The target here is a PqqD family chaperone from Oscillatoriales involved in lasso peptide biosynthesis; proteins of this family typically help bring a precursor peptide to the enzymes that modify it. The binder is a nanobody of 112 residues. Both are numbered sequentially along the chains shown, so the nanobody numbers may differ from those of standard antibody schemes.

Target sequence: MITQQSVVTIAPDRLASELEGEMVVLDLKSGAYYGLNEVGTDIWKAIEEPKSVSEVIEIVVTKYDVEKEQCKQDTIALLQELEATGLIEVKDAAMA

Starting nanobody: EVQLVESGGGLVQAGGSLRLSCVASGIAGLSLDMAWYRQPPGNERDWVATIRPRIKGYADSVKGRFTVSRDNAKNTLYLQMNSLEPEDTATYYCWDDALKIWGQGTLVTVSS

This is the structural model for those sequences.
């Protein structure tokens, strides 16, 4: 379960390259590849170093100048998509 | 009751293109998480492509040749298949990951 305190990291064995403003991520084990839209590309770049979900939300809010609650919902939804596809790992590092 | 109906399959020569459609019936329409699979003759179903609201994914075997898309107003999922090869011959199925249902399939035959 992803919360604002969760820490997200890029899953191992993933290579990413930006093509025409959209990130393309290759899963080295399966050879599958994934395309991210513009917002997803920005989030991917932001988490190239591990970050809490709240840190990711603030980066997106600052860049896109959008209403904060909508940005939070969209960011969490995208992180859930990335986790479901196996592109990121989520740790509840602050939780017992 | 929700049903998925694929169409657009047929016989095409290698190098050709086809666009498959998958129309969702019922009130809910297409779910947010949809996929295409294919079953070559005598083999198991293989994943081809996935579409989520912000992520699209593709199997290595179709890299750069296939594009998944959707039209929510028409409750229709598409698979654009370019540069078709004989190895792409299969029955193609639409998959709704939220409802866990399959379409009935559409046959694609690619001749050399």

Every structure described below is a model, and every effect on binding is a computational estimate of how well that modelled interface holds together, not a laboratory measurement.

In its modelled pose, the starting nanobody leans on the target mostly through CDR2, its second variable loop. One side of the site is a target strand running from G31 to L36, with V24 on a neighboring strand. The other is a helix presenting L78, E81, L82 and T85, and N37 sits in a loop beside them. The binder's K56 and Y58 form backbone-to-backbone hydrogen bonds with the target's G35 and Y33. I55 reaches the greasy patch between strand and helix, touching Y34, L36, E81, L82 and T85. R54 forms salt bridges with D74 and E81 and pairs with N37 through the backbone, while R52 and P53 rest against E81. From the framework, W47 touches A32, D60 touches G31 and K63 touches Y33. CDR3 makes no steady contact. Each trial below changed one or more binder residues and was compared with the parent, the best design up to that point.

Trial 1 made a single substitution, P53L, in CDR2. It is expected to reduce affinity strongly, so the parent stayed as it was. P53 had rested against the target's E81; with leucine there, the model no longer settled on a trustworthy placement, so the new contacts can't be read. One possible reason is that proline's rigid ring helps hold the loop in shape, which leucine cannot do.

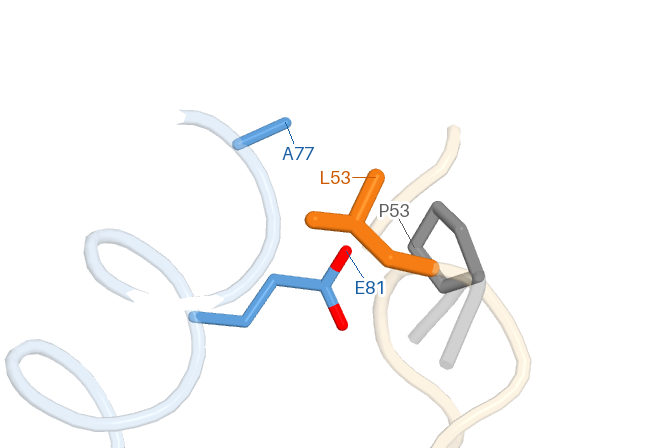
P53L in close-up, with the old side chain in gray, the new one in orange and target residues A77 and E81 in blue; the variant is laid onto the earlier design's pose. These views use one predicted model apiece and draw its polar contacts as dashes; the discussion ignores those that don't recur across predictions.

Trial 2 combined R52A + I55R + G57D, all in CDR2. Together they are predicted to reduce affinity sharply, and the parent was kept. R52 had touched E81 and T85, I55 had filled the patch around Y34, L36 and L82, and G57 had only grazed Y33 and Y34. No reliable pose emerged for the triple variant. Placing a charged arginine where isoleucine met nonpolar side chains is a plausible problem, but the trial can't separate the three changes.

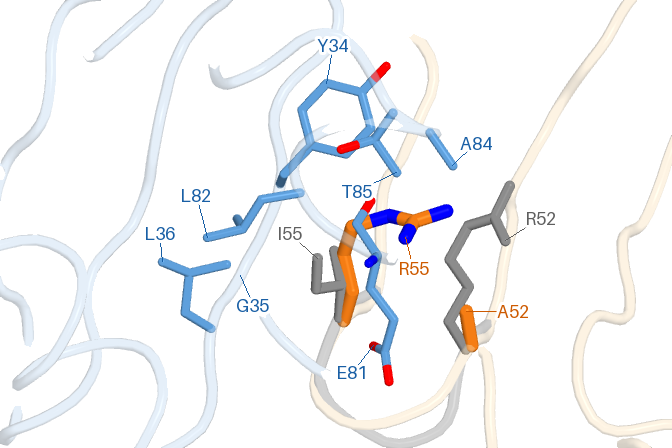
I55R and R52A laid onto the earlier design's pose, near target residues Y34, L36, E81, L82 and T85.

Trial 3 brought together G57S + Y58W in CDR2 and A98G in CDR3. The combination is expected to enhance affinity, and it became the new parent. W58 kept the backbone pairing with Y33 and extended its contact from Y33 alone to V24, Y34 and G35 as well. S57 now rested on Y34, whereas residue 98 touched nothing before or after. Elsewhere, D60 moved from G31 to Y33 and I55 lost its contact with T85. Tryptophan's larger aromatic surface may suit this tyrosine-lined strand, though the gain belongs to the set as a whole.

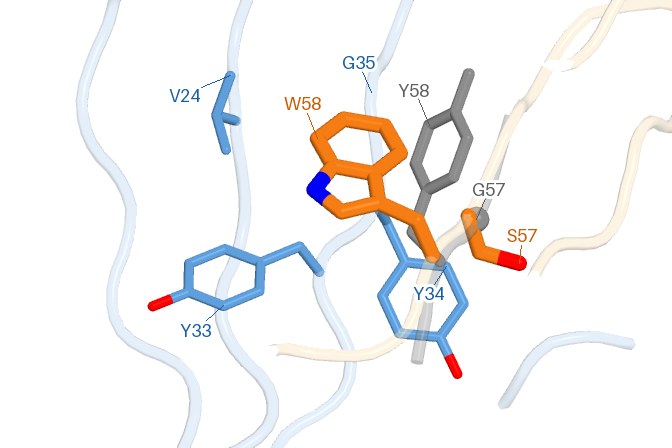
Y58W and G57S beside target residues V24, Y33, Y34 and G35.

Trial 4 changed the new tryptophan with W58E. The model calls for a severe loss of affinity, so the parent was unchanged. W58 had been covering V24, Y33, Y34 and G35, and the glutamate variant gave no dependable pose to compare. Glutamate is smaller, charged and not aromatic, so it probably cannot replace that broad contact.

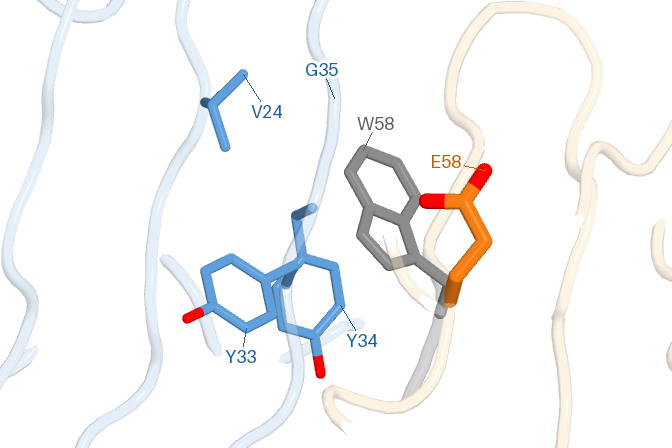
W58E laid onto the earlier design's pose, facing target residues V24, Y33, Y34 and G35.

Trial 5 tested R52G + P53A + K56H, again within CDR2. This trio is expected to reduce affinity by a large margin, and it was not carried forward. In the parent, R52 lay against T85, P53 against E81, and K56 paired with G35 through the backbone. None of these contacts could be confirmed in the variant. Glycine and alanine offer less side chain to the helix, which may have contributed, but the share of each substitution is unknown.

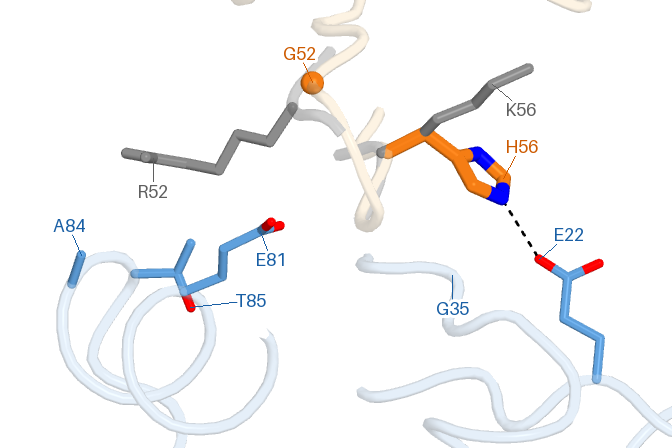
K56H and R52G near target residues G35, E81, A84 and T85.

Trial 6 introduced S57W, next to the tryptophan already at 58. Affinity is predicted to fall steeply, and the parent remained in place. The new side chain did gain a contact: it touched T85 as well as Y34, where serine had touched only Y34. In exchange, I55 lost its hold on Y34. The likeliest reading is one of size, with a bulky ring crowding a spot that serine fits.

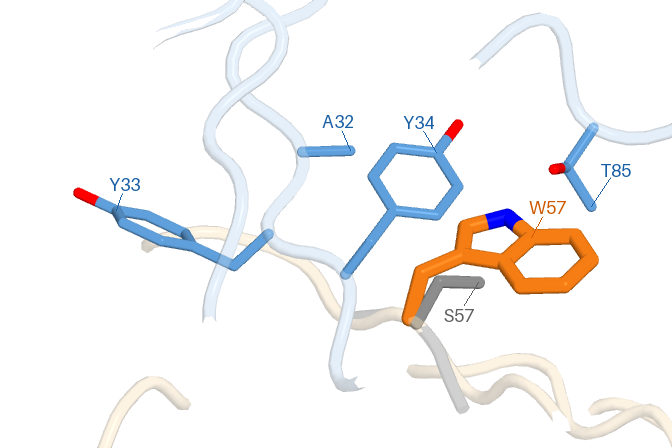
S57W close to target residues A32, Y33, Y34 and T85.

Trial 7 joined R52E + P53L + W58Y. The set is expected to reduce affinity greatly, so the parent held. It altered three contact points at once: R52 on T85, P53 on E81, and W58 across V24, Y33, Y34 and G35. The model could not place the result with confidence. R52E also puts a negative charge near the target's negative E81, a possible source of repulsion, but no single change can be blamed.

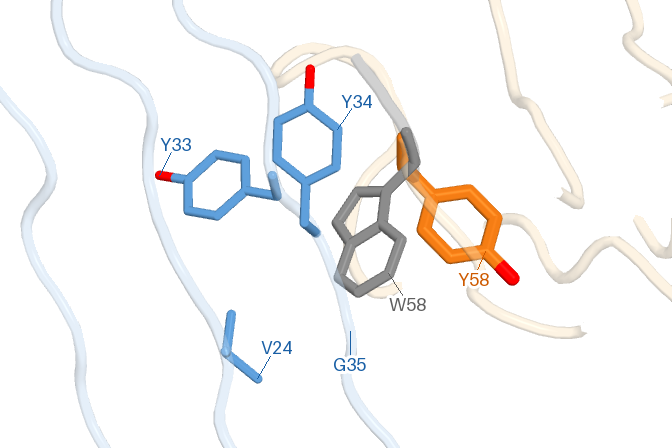
W58Y laid onto the earlier design's pose, with target residues V24, Y33, Y34 and G35.

Trial 8 replaced a long, charged CDR2 side chain with a short, neutral one: R54N. It is expected to enhance affinity, and the variant became the parent. R54 had touched L78 and E81, with a salt bridge to E81. N54 gave up that salt bridge but formed hydrogen bonds to N37 and E81, paired with N37 through the backbone, and still touched L78 and E81. Asparagine's compact polar group seems to suit this corner, where the loop residue N37 sits beside the helix.

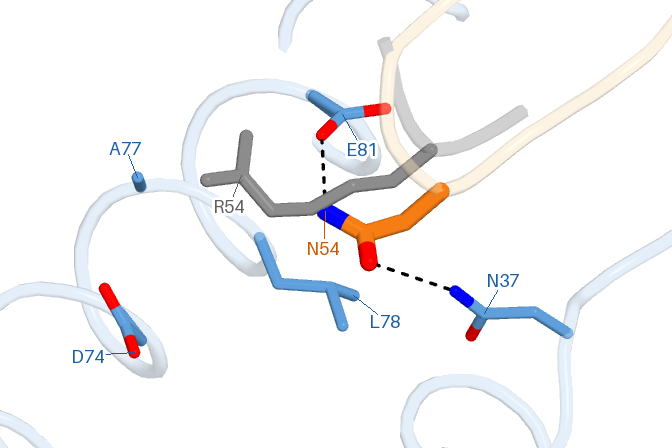
R54N among target residues N37, L78 and E81, with D74 nearby.

Trial 9 combined R52E + K56P + W58Y. The prediction is a large drop in affinity, and the parent was retained. Position 56 matters here for its backbone, which pairs with G35. Proline has no backbone N–H to offer as a hydrogen-bond donor, so it may be a poor fit for a pairing stretch. Once more the pose was too uncertain to show what survived, and the other two substitutions could also have contributed.

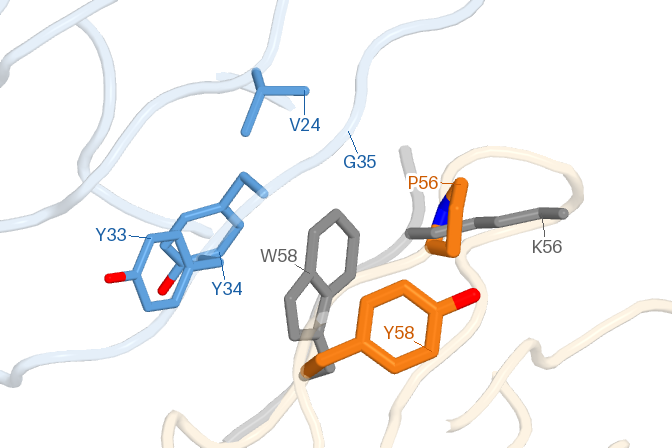
W58Y and K56P laid onto the earlier design's pose, near target residues V24, Y33, Y34 and G35.

Trial 10 returned a positive charge to position 54 with N54K. It is expected to reduce affinity heavily, so N54 stayed. Lysine still touched L78 and E81, and its backbone still bonded to E81, but every contact with N37 disappeared. The long, flexible chain apparently cannot reproduce asparagine's compact hydrogen bonding, and attraction to E81 did not make up for it.

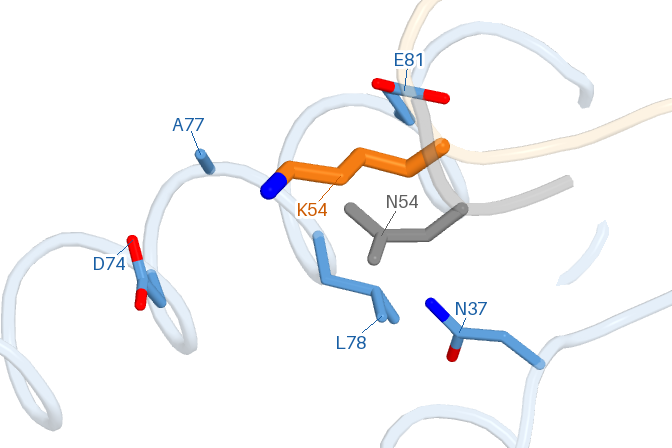
N54K beside target residues N37, L78 and E81.

Trial 11 tried W58M, a nonpolar but non-aromatic side chain. The forecast is a marked loss of affinity, and the parent was kept. Methionine preserved the backbone pairing and the contact with Y33, but lost V24, Y34 and G35. D60 also shifted from Y33 back to G31. Being greasy is evidently not enough here; tryptophan's wide, flat surface appears to matter.

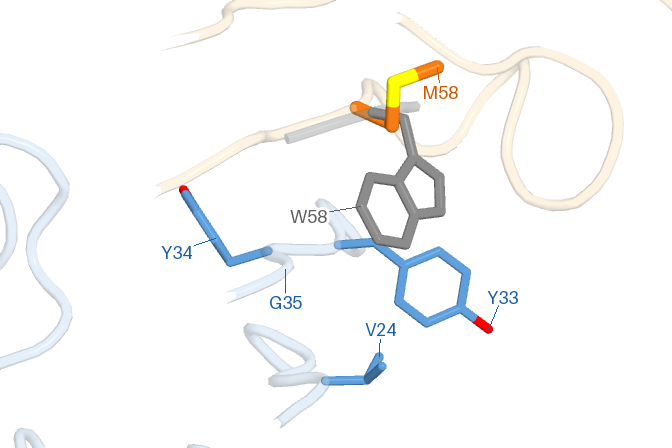
W58M against target residues V24, Y33, Y34 and G35.

Trial 12 moved to CDR1 with D33T. This substitution is expected to enhance affinity, and it joined the parent. Residue 33 had no steady contact with the target before or after, and the one change recorded at the interface was a small loss, W58 no longer touching V24. The contacts therefore do not explain the gain. Removing a negative charge may have helped within the nanobody itself, but that is only a guess.

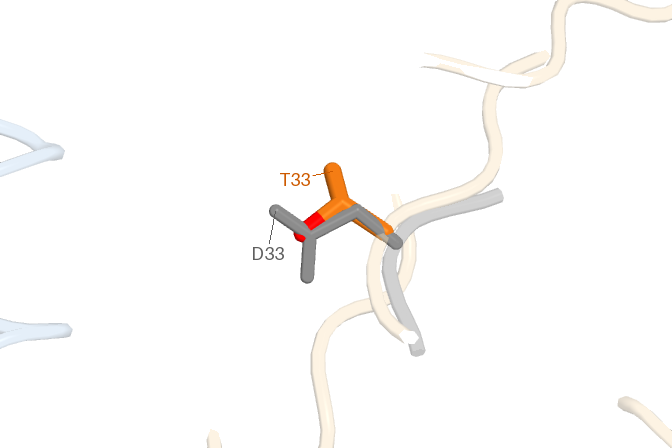
D33T in CDR1, with no target residue close enough to be drawn.

Trial 13 isolated position 52 with R52D. It is expected to reduce affinity, though less drastically than many of the changes above, and the parent stood. R52 had lain against T85. Aspartate lost that contact and placed its negative charge close to the negative E81, so repulsion between like charges is a reasonable explanation.

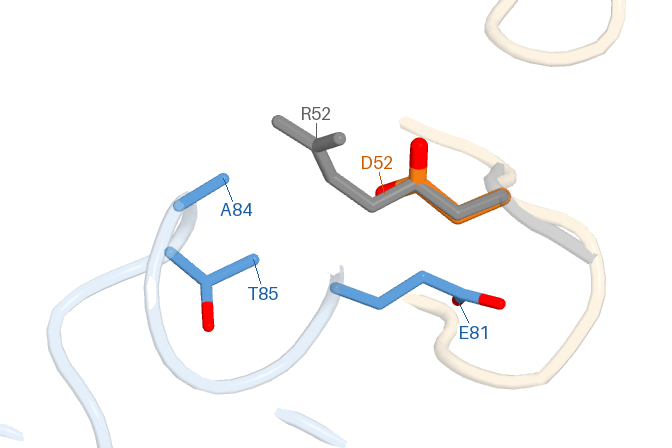
R52D near target residues E81, A84 and T85.

Trial 14 repeated P53L, this time with S57, W58, N54 and T33 in place around it. The outcome is again a strong predicted reduction in affinity, so P53 was retained. The proline had still been resting against E81, and the leucine version again lacked a pose worth reading. The improved surroundings did not make leucine acceptable, which fits the idea that the loop depends on proline's stiffness.

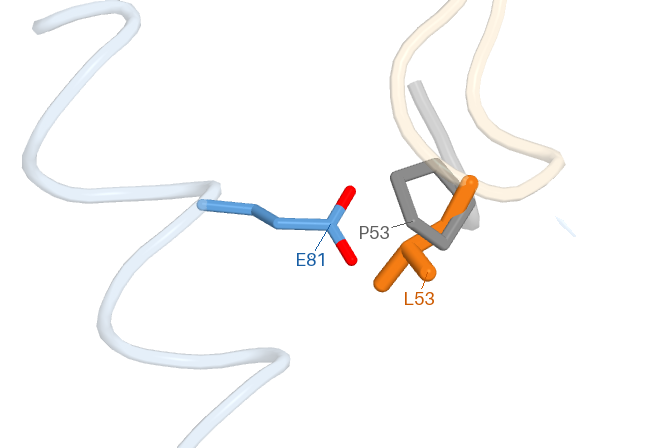
P53L laid onto the later parent's pose, facing target residue E81.

Trial 15 tested W58Y alone, restoring the starting residue at that position. Affinity is expected to drop substantially, and W58 was kept. Tyrosine held the backbone pairing and the contact with Y33 but lost Y34 and G35. D60 moved back to G31, and K63 lost its hydrogen bond to Y33. Both side chains are aromatic, so the difference probably lies in tryptophan's greater size.

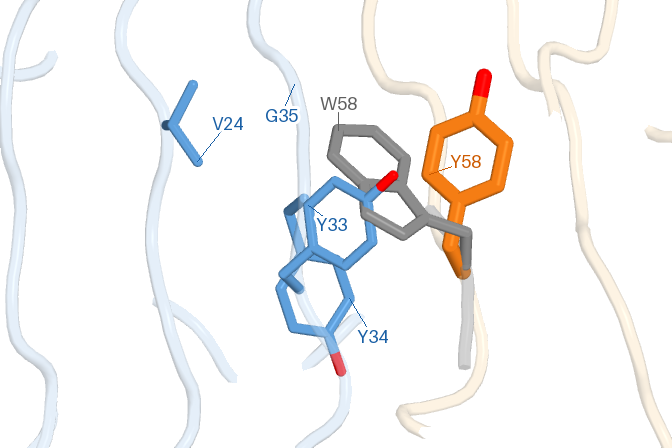
W58Y beside target residues V24, Y33, Y34 and G35.

Trial 16 placed a charged residue at position 57 with S57E. It is expected to weaken affinity considerably, and the parent did not change. Glutamate kept the contact with Y34 and added one with T85, so a count of neighbors would miss the problem. As with tryptophan at this position, the side chain may simply be too large.

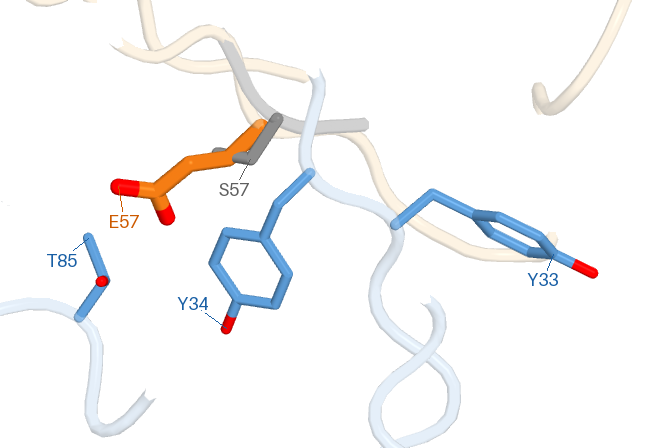
S57E near target residues Y33, Y34 and T85.

Trial 17 restored three starting residues together: N54R + S57G + W58Y. The prediction is a large reduction in affinity, and the parent was left alone. R54 formed a salt bridge with D74 and kept its backbone pairing with N37, but lost its contacts with E81. G57 only skimmed Y33 and Y34, while Y58 lost Y34 and G35. New contacts from R52 to E81 and from the backbone of G64 to Y33 did not compensate. Less surface against the strand is a likely factor, though the three effects cannot be divided.

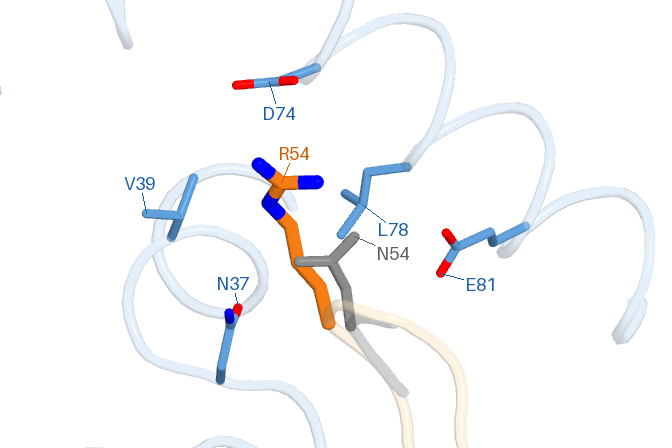
N54R among target residues N37, D74, L78 and E81.

Trial 18 put a positive charge at position 58 with W58R. It is expected to reduce affinity severely, so the parent survived. Arginine kept the backbone pairing and touched Y33, but lost Y34 and G35, and K63 let go of Y33 altogether. A long, charged chain seems a poor substitute for a broad aromatic one here.

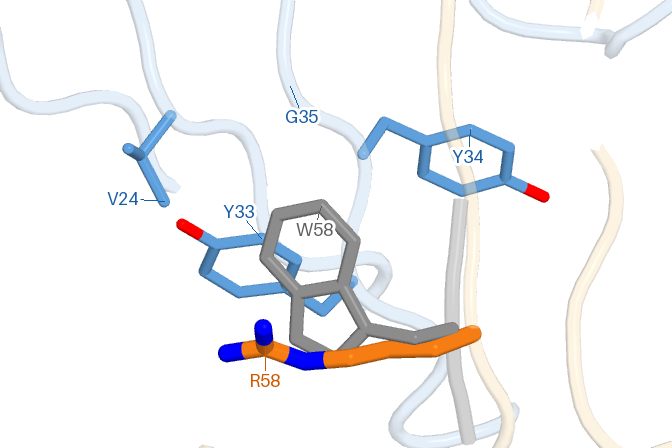
W58R facing target residues V24, Y33, Y34 and G35.

The best design overall is therefore the parent that emerged from trial 12, carrying D33T + R54N + G57S + Y58W + A98G. Its modelled interface is confident, and it is expected to bind far more strongly than the starting nanobody.

Final nanobody: EVQLVESGGGLVQAGGSLRLSCVASGIAGLSLTMAWYRQPPGNERDWVATIRPNIKSWADSVKGRFTVSRDNAKNTLYLQMNSLEPEDTATYYCWDDGLKIWGQGTLVTVSS

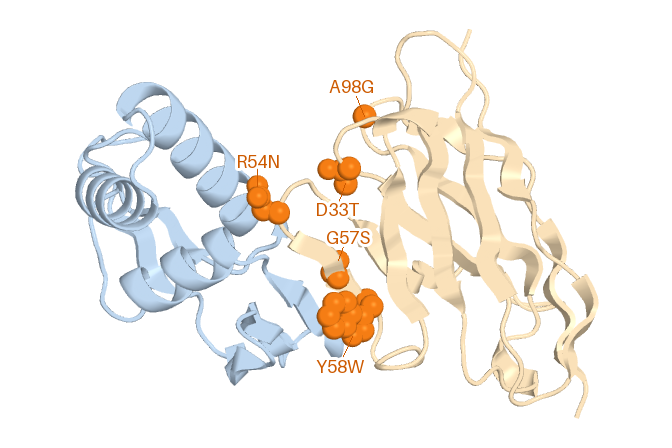
The whole final complex, with the target in pale blue, the binder in pale orange and the side chains that differ from the start shown as orange spheres.

What the predictions favor for this target is a CDR2 that fits closely between the strand and the helix. Position 58 wants tryptophan, lying along Y33, Y34 and G35: tyrosine, methionine, arginine and glutamate were each predicted to be much weaker when tested alone. Position 54 wants a short polar side chain that can bond with both N37 and E81. Asparagine was favored over arginine and lysine, even though both could bring a positive charge to E81.

Position 57 wants something small. Serine sits well against Y34, while tryptophan and glutamate were unfavorable despite touching more of the target; serine's advantage over glycine was never isolated. Position 53 favors proline over leucine in two different parents. Position 52 should avoid aspartate, and probably glutamate too, because E81 is close by, although glutamate was tested only in combinations. Keeping I55 in its greasy patch and K56 in its backbone pairing with G35 also looks prudent, but changes there always came with others.

Two cautions remain. D33T was favored without touching the target, so not every gain can be read from the interface, and the contribution of A98G was never separated from its companions. More contacts did not always mean a better prediction, either: at this site, the fit of each side chain seems to matter more than how many neighbors it reaches.